The target is a bacterial archease domain-containing protein.

Target sequence: MPGSYKFIDHTADIACEISGDTIDELFTAASEAWRSSVVDETNYCEIETKTIELESFSKEQLLVDFLNELNFLLFTRKWLFNLIVDISITKKNGEWEIKAEIEGMPLSSEIKLKQEIKAITFHQMEIEKKGNKYSTLLVFDI

Starting nanobody, numbered sequentially along the chain: QVQLQESGGGLVQAGGSLRLSCAASGNSDSRGFRGWYRQAPGKEREFVAAIRRSGNTDYADSVKGRFTISRDNAKNTVYLQMNSLKPEDTAVYYCASNYPGYWGQGTQVTVSS

Predicted structure:
């Protein structure tokens, strides 16, 4: 089953529950939640592909680092993520790795952003497995 | 938790070079994202350079070809080699980790004409 996300009430920031049947689906759903928080549906023109490779000591930190990379590309490098073309998350030598092919486009003045996200953090929770689903809570700091 | 210490700033004539260092201590991932940002008086802090775990680097257009970011994972230290310095490069330079989750104290770079 594809992963899913649900925005929840938060006093000052944006909070989002993320779930998926696999870690790959969880990361994909989280990228969709991030994108939804920064831009409405838009037509992508001049689509480019990029590869993201990251490593971290935990899958939780890896998720946060991955989303912060998307955020960095948008707000610092003016490149708007669209979707994940291919994703692989593995544990190797005691560390967690992601290799993701993503597509997106250079940001243009015609694209209206909903808000600036300063950073992504997780809400002191682990990526938990309950039944057949992985889940976590993320906070997008605005 | 993570402590970042910048060093290597100073006064230099235009056209000169400086090498900044940022040593990280505490509970940090020595192979994670590291970046340099700078803030001139009266201006917003701006991105300068970044290096990722993969070794992939990124530079602001204003410094491409003049600045080089590198790292020594064994020393948990990141460097910024700044060549062909201009008065416009005058700023406090900050080291950051985790996009930018943690900041150092900053080091002053002053480029005189």
């Amino acid at each position: 089953m594809p992963g899913s996300y649900k925005f929840i009430d938060h006093t000052a920031d944006i909070a989002c529950e993320i779930s998926g049947d696999t870690i790959d689906e969880l990361f994909t759903a989280a990228s969709e939640a991030w994108r939804s928080s920064v831009v409405d549906e838009t037509n992508y023109c001049e689509i480019e592909t990029k590869t993201i490779e990251l490593e971290s000591f935990s899958k939780e930190q890896l998720l946060v680092d991955f989303l912060n990379e998307l955020n960095f590309l948008l707000f610092t490098r003016k490149w708007l993520f669209n979707l994940i073309v291919d994703i692989s998350i593995t544990k190797k030598n005691g560390e967690w790795e992601i290799k993701a092919e993503i597509e997106g486009m250079p940001l243009s003045s015609e694209i209206k952003l909903k808000q600036e996200i300063k950073a992504i953090t997780f809400h002191q929770m682990e990526i938990e497995k309950k039944g057949n689903k992985y889940s976590t809570l993320l906070v997008f700091d605005i | 938790q993570v402590q970042l210490q910048e060093s290597g700033g100073g006064l230099v004539q235009a056209g000169g070079s400086l090498r900044l260092s940022c040593a990280a201590s505490g509970n940090s991932d020595s192979r994670g994202f590291r970046g340099w940002y700078r803030q001139a008086p009266g201006k917003e802090r701006e991105f300068v350079a970044a290096i990722r775990r993969s070794g992939n680097t990124d530079y602001a257009d204003s410094v491409k070809g003049r600045f080089t970011i590198s790292r020594d994972n064994a020393k948990n230290t990141v460097y910024l080699q700044m060549n062909s310095l201009k008065p416009e490069d005058t700023a406090v330079y900050y080291c950051a980790s985790n996009y930018p989750g943690y900041w150092g104290q900053g080091t002053q770079v002053t480029v005189s004409s």

Nothing here rests on binding measurements, since both the structures and the outcomes are predictions.

What happens on changing the binder's alanine 50 to glycine and aspartate 58 to glutamate? Both lie in CDR2, where Ala50 grazes target Phe72 and Asp58 rests against target Arg77 in a salt bridge.

Predicted binding is reduced, and the starting sequence remains the working design. The variant has no reliable pose. A more flexible backbone or a longer acidic side chain could be responsible.

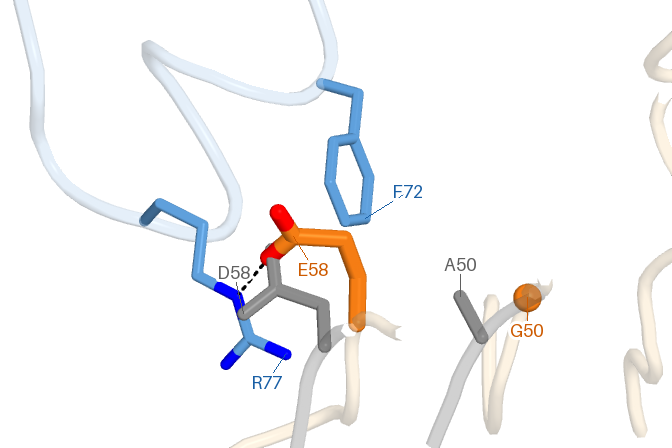
Alanine 50 to glycine and aspartate 58 to glutamate, with old side chains gray, new ones orange, and target Phe72 and Arg77 blue. Only one of the repeated predictions is pictured each time, with dashes for its possible hydrogen bonds; the text follows the consensus of the predictions, so the two can differ.

What about tyrosine 99 to threonine? This CDR3 tyrosine lies against the target's helical residues Asn68, Glu69 and Phe72, and hydrogen-bonds to Glu69.

The variant is inferior by the score and is dropped. It cannot be placed with confidence. Threonine keeps a hydroxyl but is probably too short to cover the surface that the ring spans.

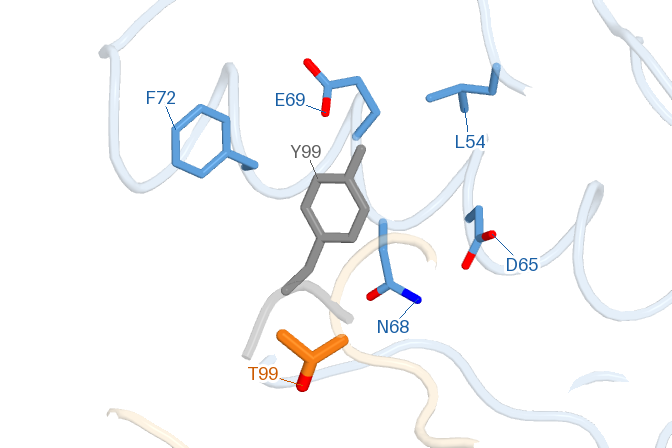
Tyrosine 99 to threonine, with target Asp65, Asn68, Glu69 and Phe72.

How does the binder respond to aspartate 58 to isoleucine with tyrosine 99 to leucine? Asp58 pairs with target Arg77, while Tyr99 covers target Asn68, Glu69 and Phe72.

The pair is predicted to be damaging and is not kept. No dependable complex emerges. Hydrophobic side chains can supply neither the salt bridge nor the hydrogen bond, and either loss may matter.

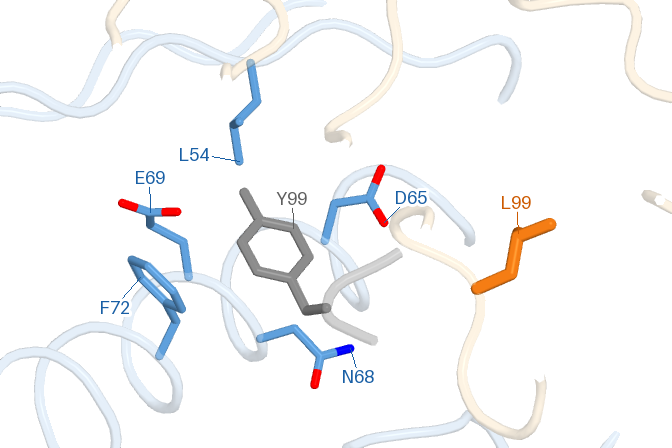
Tyrosine 99 to leucine, laid onto the earlier pose beside target Asn68, Glu69 and Phe72.

What follows from arginine 52 to threonine? In CDR2, Arg52 lies against target Glu69 and forms a salt bridge with it.

Predicted binding is reduced, so arginine stays. The variant's pose is uncertain, but a short, neutral side chain would presumably leave the target's carboxylate without its positive partner.

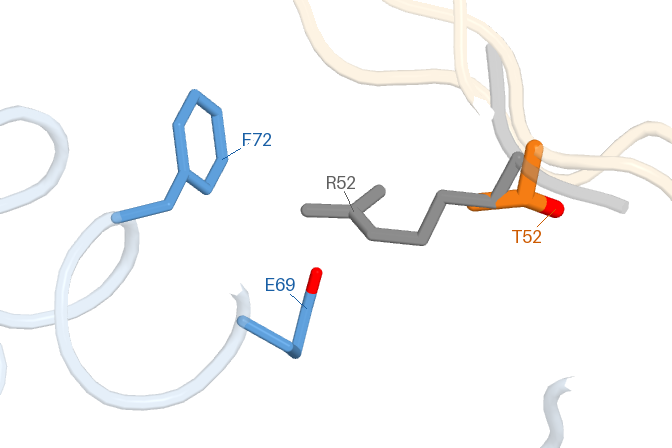
Arginine 52 to threonine, laid onto the earlier pose beside target Glu69 and Phe72.

What does glycine 101 to lysine do, at a CDR3 position with no steady target contact?

It is predicted to be advantageous, and Lys101 enters the working design. The lysine only brushes target Thr121, too light a contact to explain the gain.

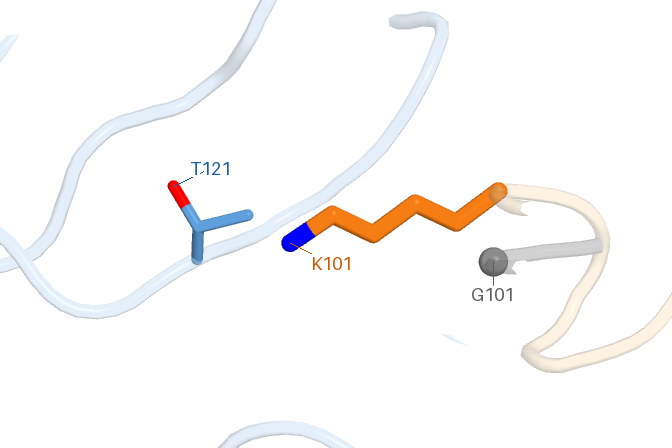
Glycine 101 to lysine, with target Thr121.

How does arginine 31 to leucine fare alongside tyrosine 59 to aspartate? Arg31 in CDR1 forms a salt bridge with target Glu95, and Tyr59 in CDR2 makes a backbone hydrogen bond to target Arg77.

This variant is superior by the score, and both changes are carried forward. Leu31 has no lasting target contact, while Asp59 keeps the backbone bond. Binder Arg53 now pairs with target Glu95 and meets Phe57, and binder Arg52 shifts its packing from target Glu69 to Leu54. Removing Arg31 may free Glu95 for Arg53, though neither change is tested alone.

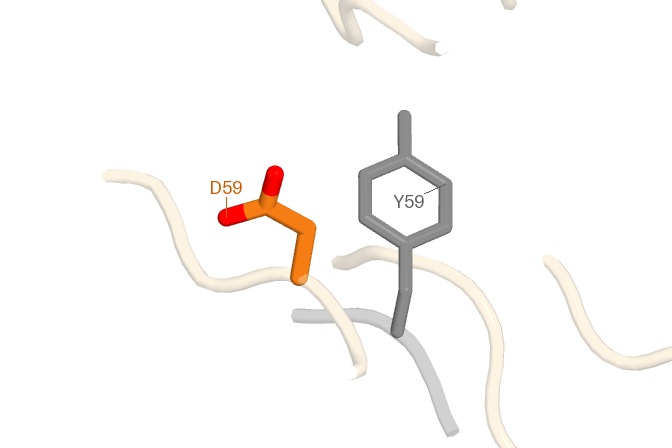
Tyrosine 59 to aspartate, with no target residue near enough to draw.

What comes of aspartate 29 to tyrosine with serine 54 to isoleucine? Asp29 in CDR1 skims target Phe57. Ser54 in CDR2 meets a target strand, touching Glu55 and hydrogen-bonding to the backbone of Glu53.

Predicted binding is essentially unchanged, and the working design stands. Tyr29 still only skims Phe57. Ile54 lies along target Glu53, Leu54 and Glu55 without the hydrogen bond, and binder Arg53 gains a salt bridge to Glu55. The added contacts may roughly offset the lost bond.

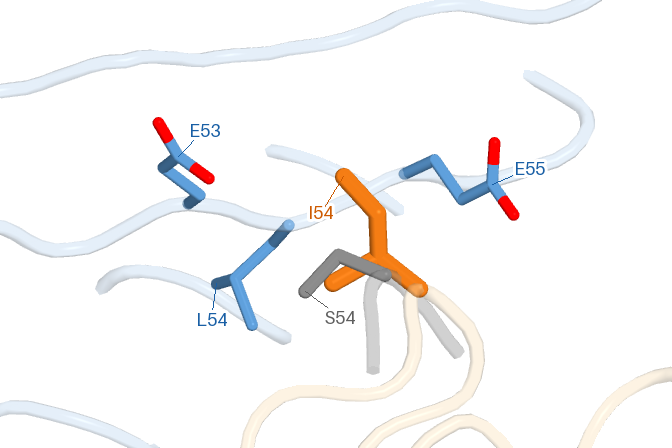
Serine 54 to isoleucine, with target Glu53, Leu54 and Glu55.

What if the changes are aspartate 29 to threonine and phenylalanine 33 to tyrosine? Within CDR1, Asp29 lightly touches target Phe57, and Phe33 sits against target Phe72.

The combination is predicted to be severely damaging and is discarded. It yields no trustworthy pose. An added hydroxyl could be costly in a nonpolar contact with Phe72, although Thr29 may contribute.

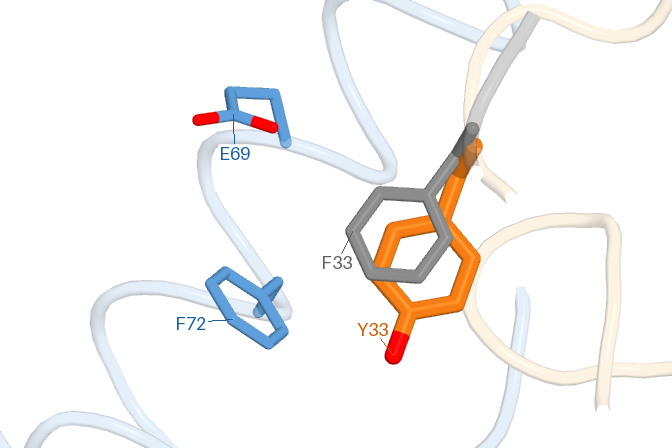
Phenylalanine 33 to tyrosine, with target Glu69 and Phe72.

What is the effect of arginine 52 to asparagine with aspartate 58 to isoleucine? Arg52 touches target Leu54 and pairs with Glu69, while Asp58 pairs with target Arg77.

Predicted binding is greatly reduced, and neither change is kept. The binder's placement is unreliable, plausibly because neutral side chains cannot complement the opposite charges of Glu69 and Arg77.

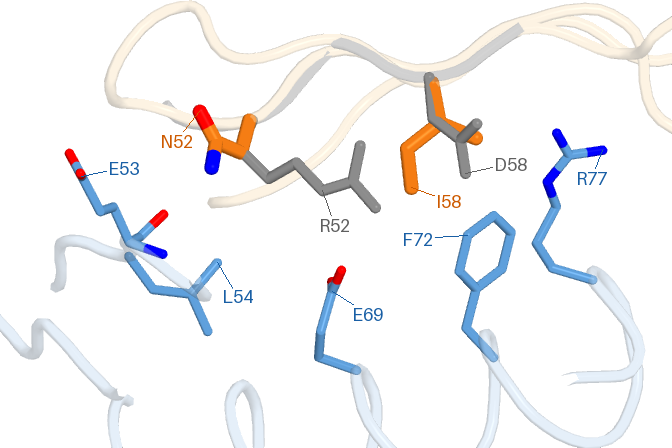
Arginine 52 to asparagine and aspartate 58 to isoleucine, laid onto the earlier pose beside target Leu54, Glu69 and Arg77.

How about aspartate 58 to glutamate with aspartate 59 to asparagine? Both binder residues engage target Arg77, the first through packing and a salt bridge, the second through a backbone hydrogen bond.

By the score, the variant is far inferior, and it is set aside. Glu58 keeps the salt bridge but now lies against target Phe72 and near the negative Glu69. Asn59 only grazes Arg77, without the backbone bond. Binder Arg53 also loses its salt bridge to target Glu95, and binder Ser54 its bond to target Glu53. The longer acid may introduce repulsion that unsettles CDR2, though its effect cannot be separated from that of Asn59.

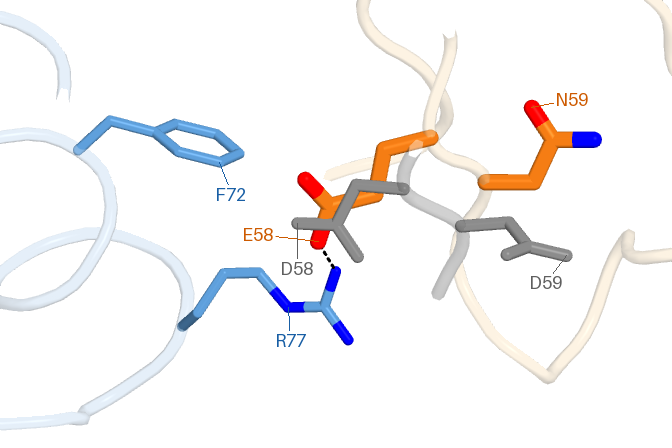
Aspartate 58 to glutamate and aspartate 59 to asparagine, with target Phe72 and Arg77.

What does phenylalanine 33 to leucine do, where the binder's ring meets target Phe72?

The change is predicted to be tolerated, with no clear gain, so Phe33 stays. Leu33 keeps the contact with Phe72, although binder Arg52 no longer rests on target Leu54. A nonpolar side chain of suitable size seems sufficient here, even without an aromatic ring.

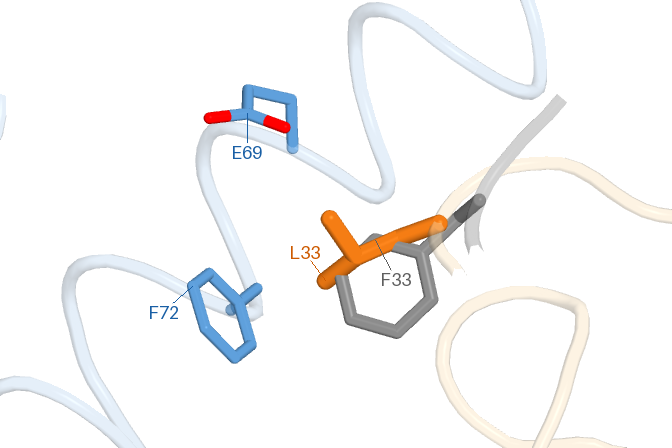
Phenylalanine 33 to leucine, with target Glu69 and Phe72.

How does the design respond to aspartate 29 to phenylalanine with phenylalanine 33 to proline? Asp29 makes glancing contact with target Phe57, and Phe33 rests on target Phe72.

Predicted binding is sharply reduced, and the working design is retained. No convincing pose is found. Proline is nonpolar but short, and it constrains the backbone, so it may fail to reach Phe72 as leucine does. A cost from Phe29 is also possible.

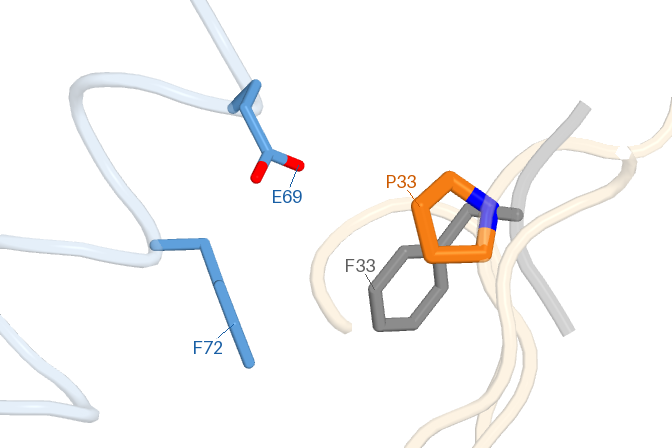
Phenylalanine 33 to proline, with target Glu69 and Phe72.

What happens with serine 54 to threonine and aspartate 59 to tyrosine, the starting residue there? Ser54 bonds to the backbone of target Glu53 and touches Glu55, while Asp59 makes a backbone bond to target Arg77.

Predicted binding is improved, and both changes join the working design. Thr54 keeps the hydrogen bond while lying along target Glu53, Leu54 and Glu55. Tyr59 preserves the bond to Arg77, and binder Asp29 now meets target Gln61. Threonine plausibly combines serine's hydroxyl with packing like isoleucine's, though the restored tyrosine may share the credit.

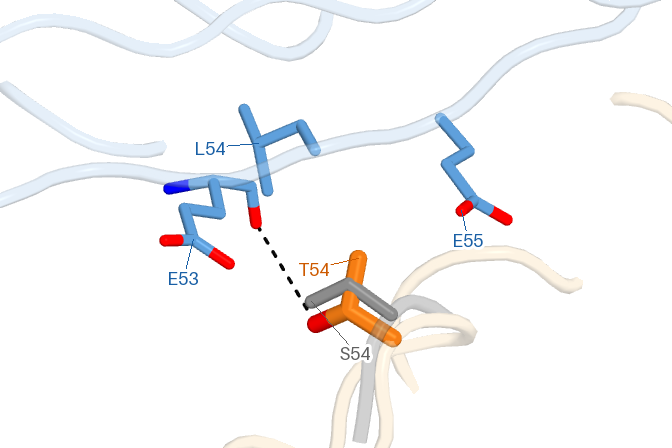
Serine 54 to threonine, with target Glu53, Leu54 and Glu55.

What about asparagine 98 to aspartate, at a CDR3 position that brushes the target's helical Gln61 and Asp65?

The variant is superior by the score and becomes the working design. Asp98 sits near the like charge of Asp65, which would ordinarily be unfavorable, so the contacts do not explain this result.

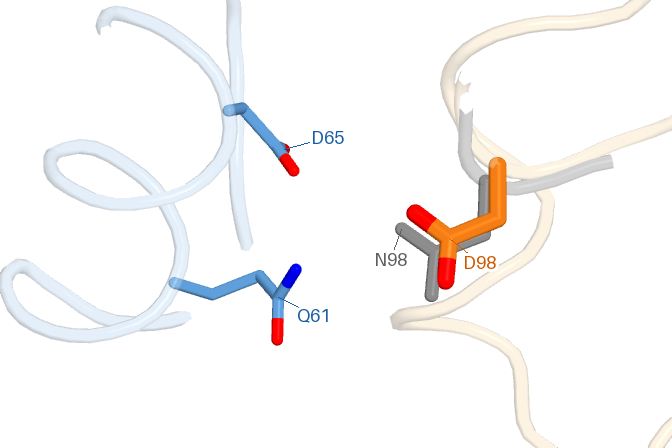
Asparagine 98 to aspartate, with target Gln61 and Asp65.

What follows from serine 28 to threonine with arginine 52 to asparagine? Ser28 in CDR1 just reaches target Phe57, while Arg52 lies on target Leu54 and pairs with Glu69.

The pair is predicted to be highly damaging and is not adopted. Its pose is uncertain. Loss of the salt bridge is the likelier cause, since every variant lacking Arg52 fares worse, but Thr28 is not tested alone.

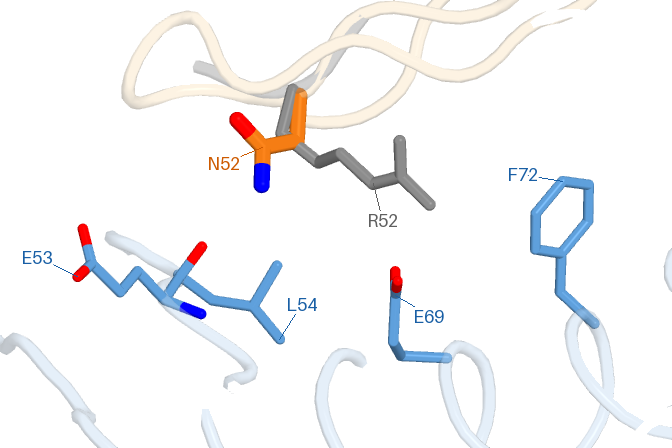
Arginine 52 to asparagine, laid onto the earlier pose beside target Glu53, Leu54, Glu69 and Phe72.

Which design is best overall?

It combines arginine 31 to leucine, serine 54 to threonine, asparagine 98 to aspartate and glycine 101 to lysine. It is far superior to the start by the score, and its interface is predicted with confidence.

Final sequence: QVQLQESGGGLVQAGGSLRLSCAASGNSDSLGFRGWYRQAPGKEREFVAAIRRTGNTDYADSVKGRFTISRDNAKNTVYLQMNSLKPEDTAVYYCASDYPKYWGQGTQVTVSS

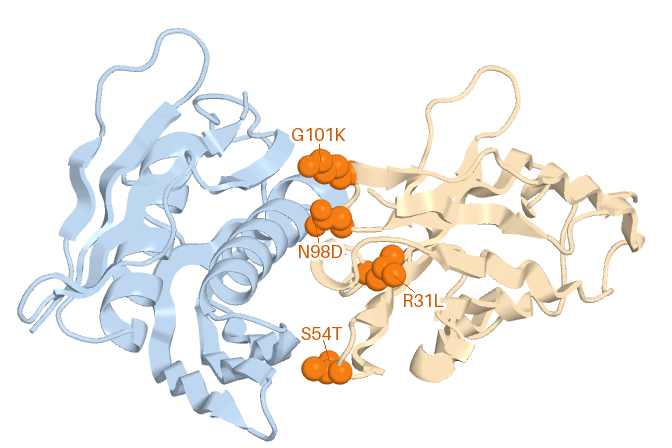
The whole final complex, with the target pale blue, the binder pale orange, and side chains that differ from the start as orange spheres.

What does this target want from a binder?

On the target's helical surface, the predictions favor complementary charges around a nonpolar center. Binder Arg52 pairs with target Glu69, and binder Asp58 with target Arg77. Target Phe72 is covered by the binder's Tyr99, which also hydrogen-bonds to Glu69, by phenylalanine or leucine at 33, and by framework Phe47, which is never varied.

Along the target's strands, the favored binder has Arg53 paired with target Glu95 and a threonine at 54 that offers both packing and a hydrogen bond. Binder position 59 bonds through its backbone with either tyrosine or aspartate. The predictions also favor binder Asp98 and Lys101 for unclear reasons, while Leu31 is supported only as part of a pair.

They disfavor shorter, neutral residues at binder position 52 and loss of the tyrosine at 99. Glutamate or isoleucine at 58, asparagine at 59, and tyrosine or proline at 33 also appear worth avoiding, although that evidence comes only from combined changes.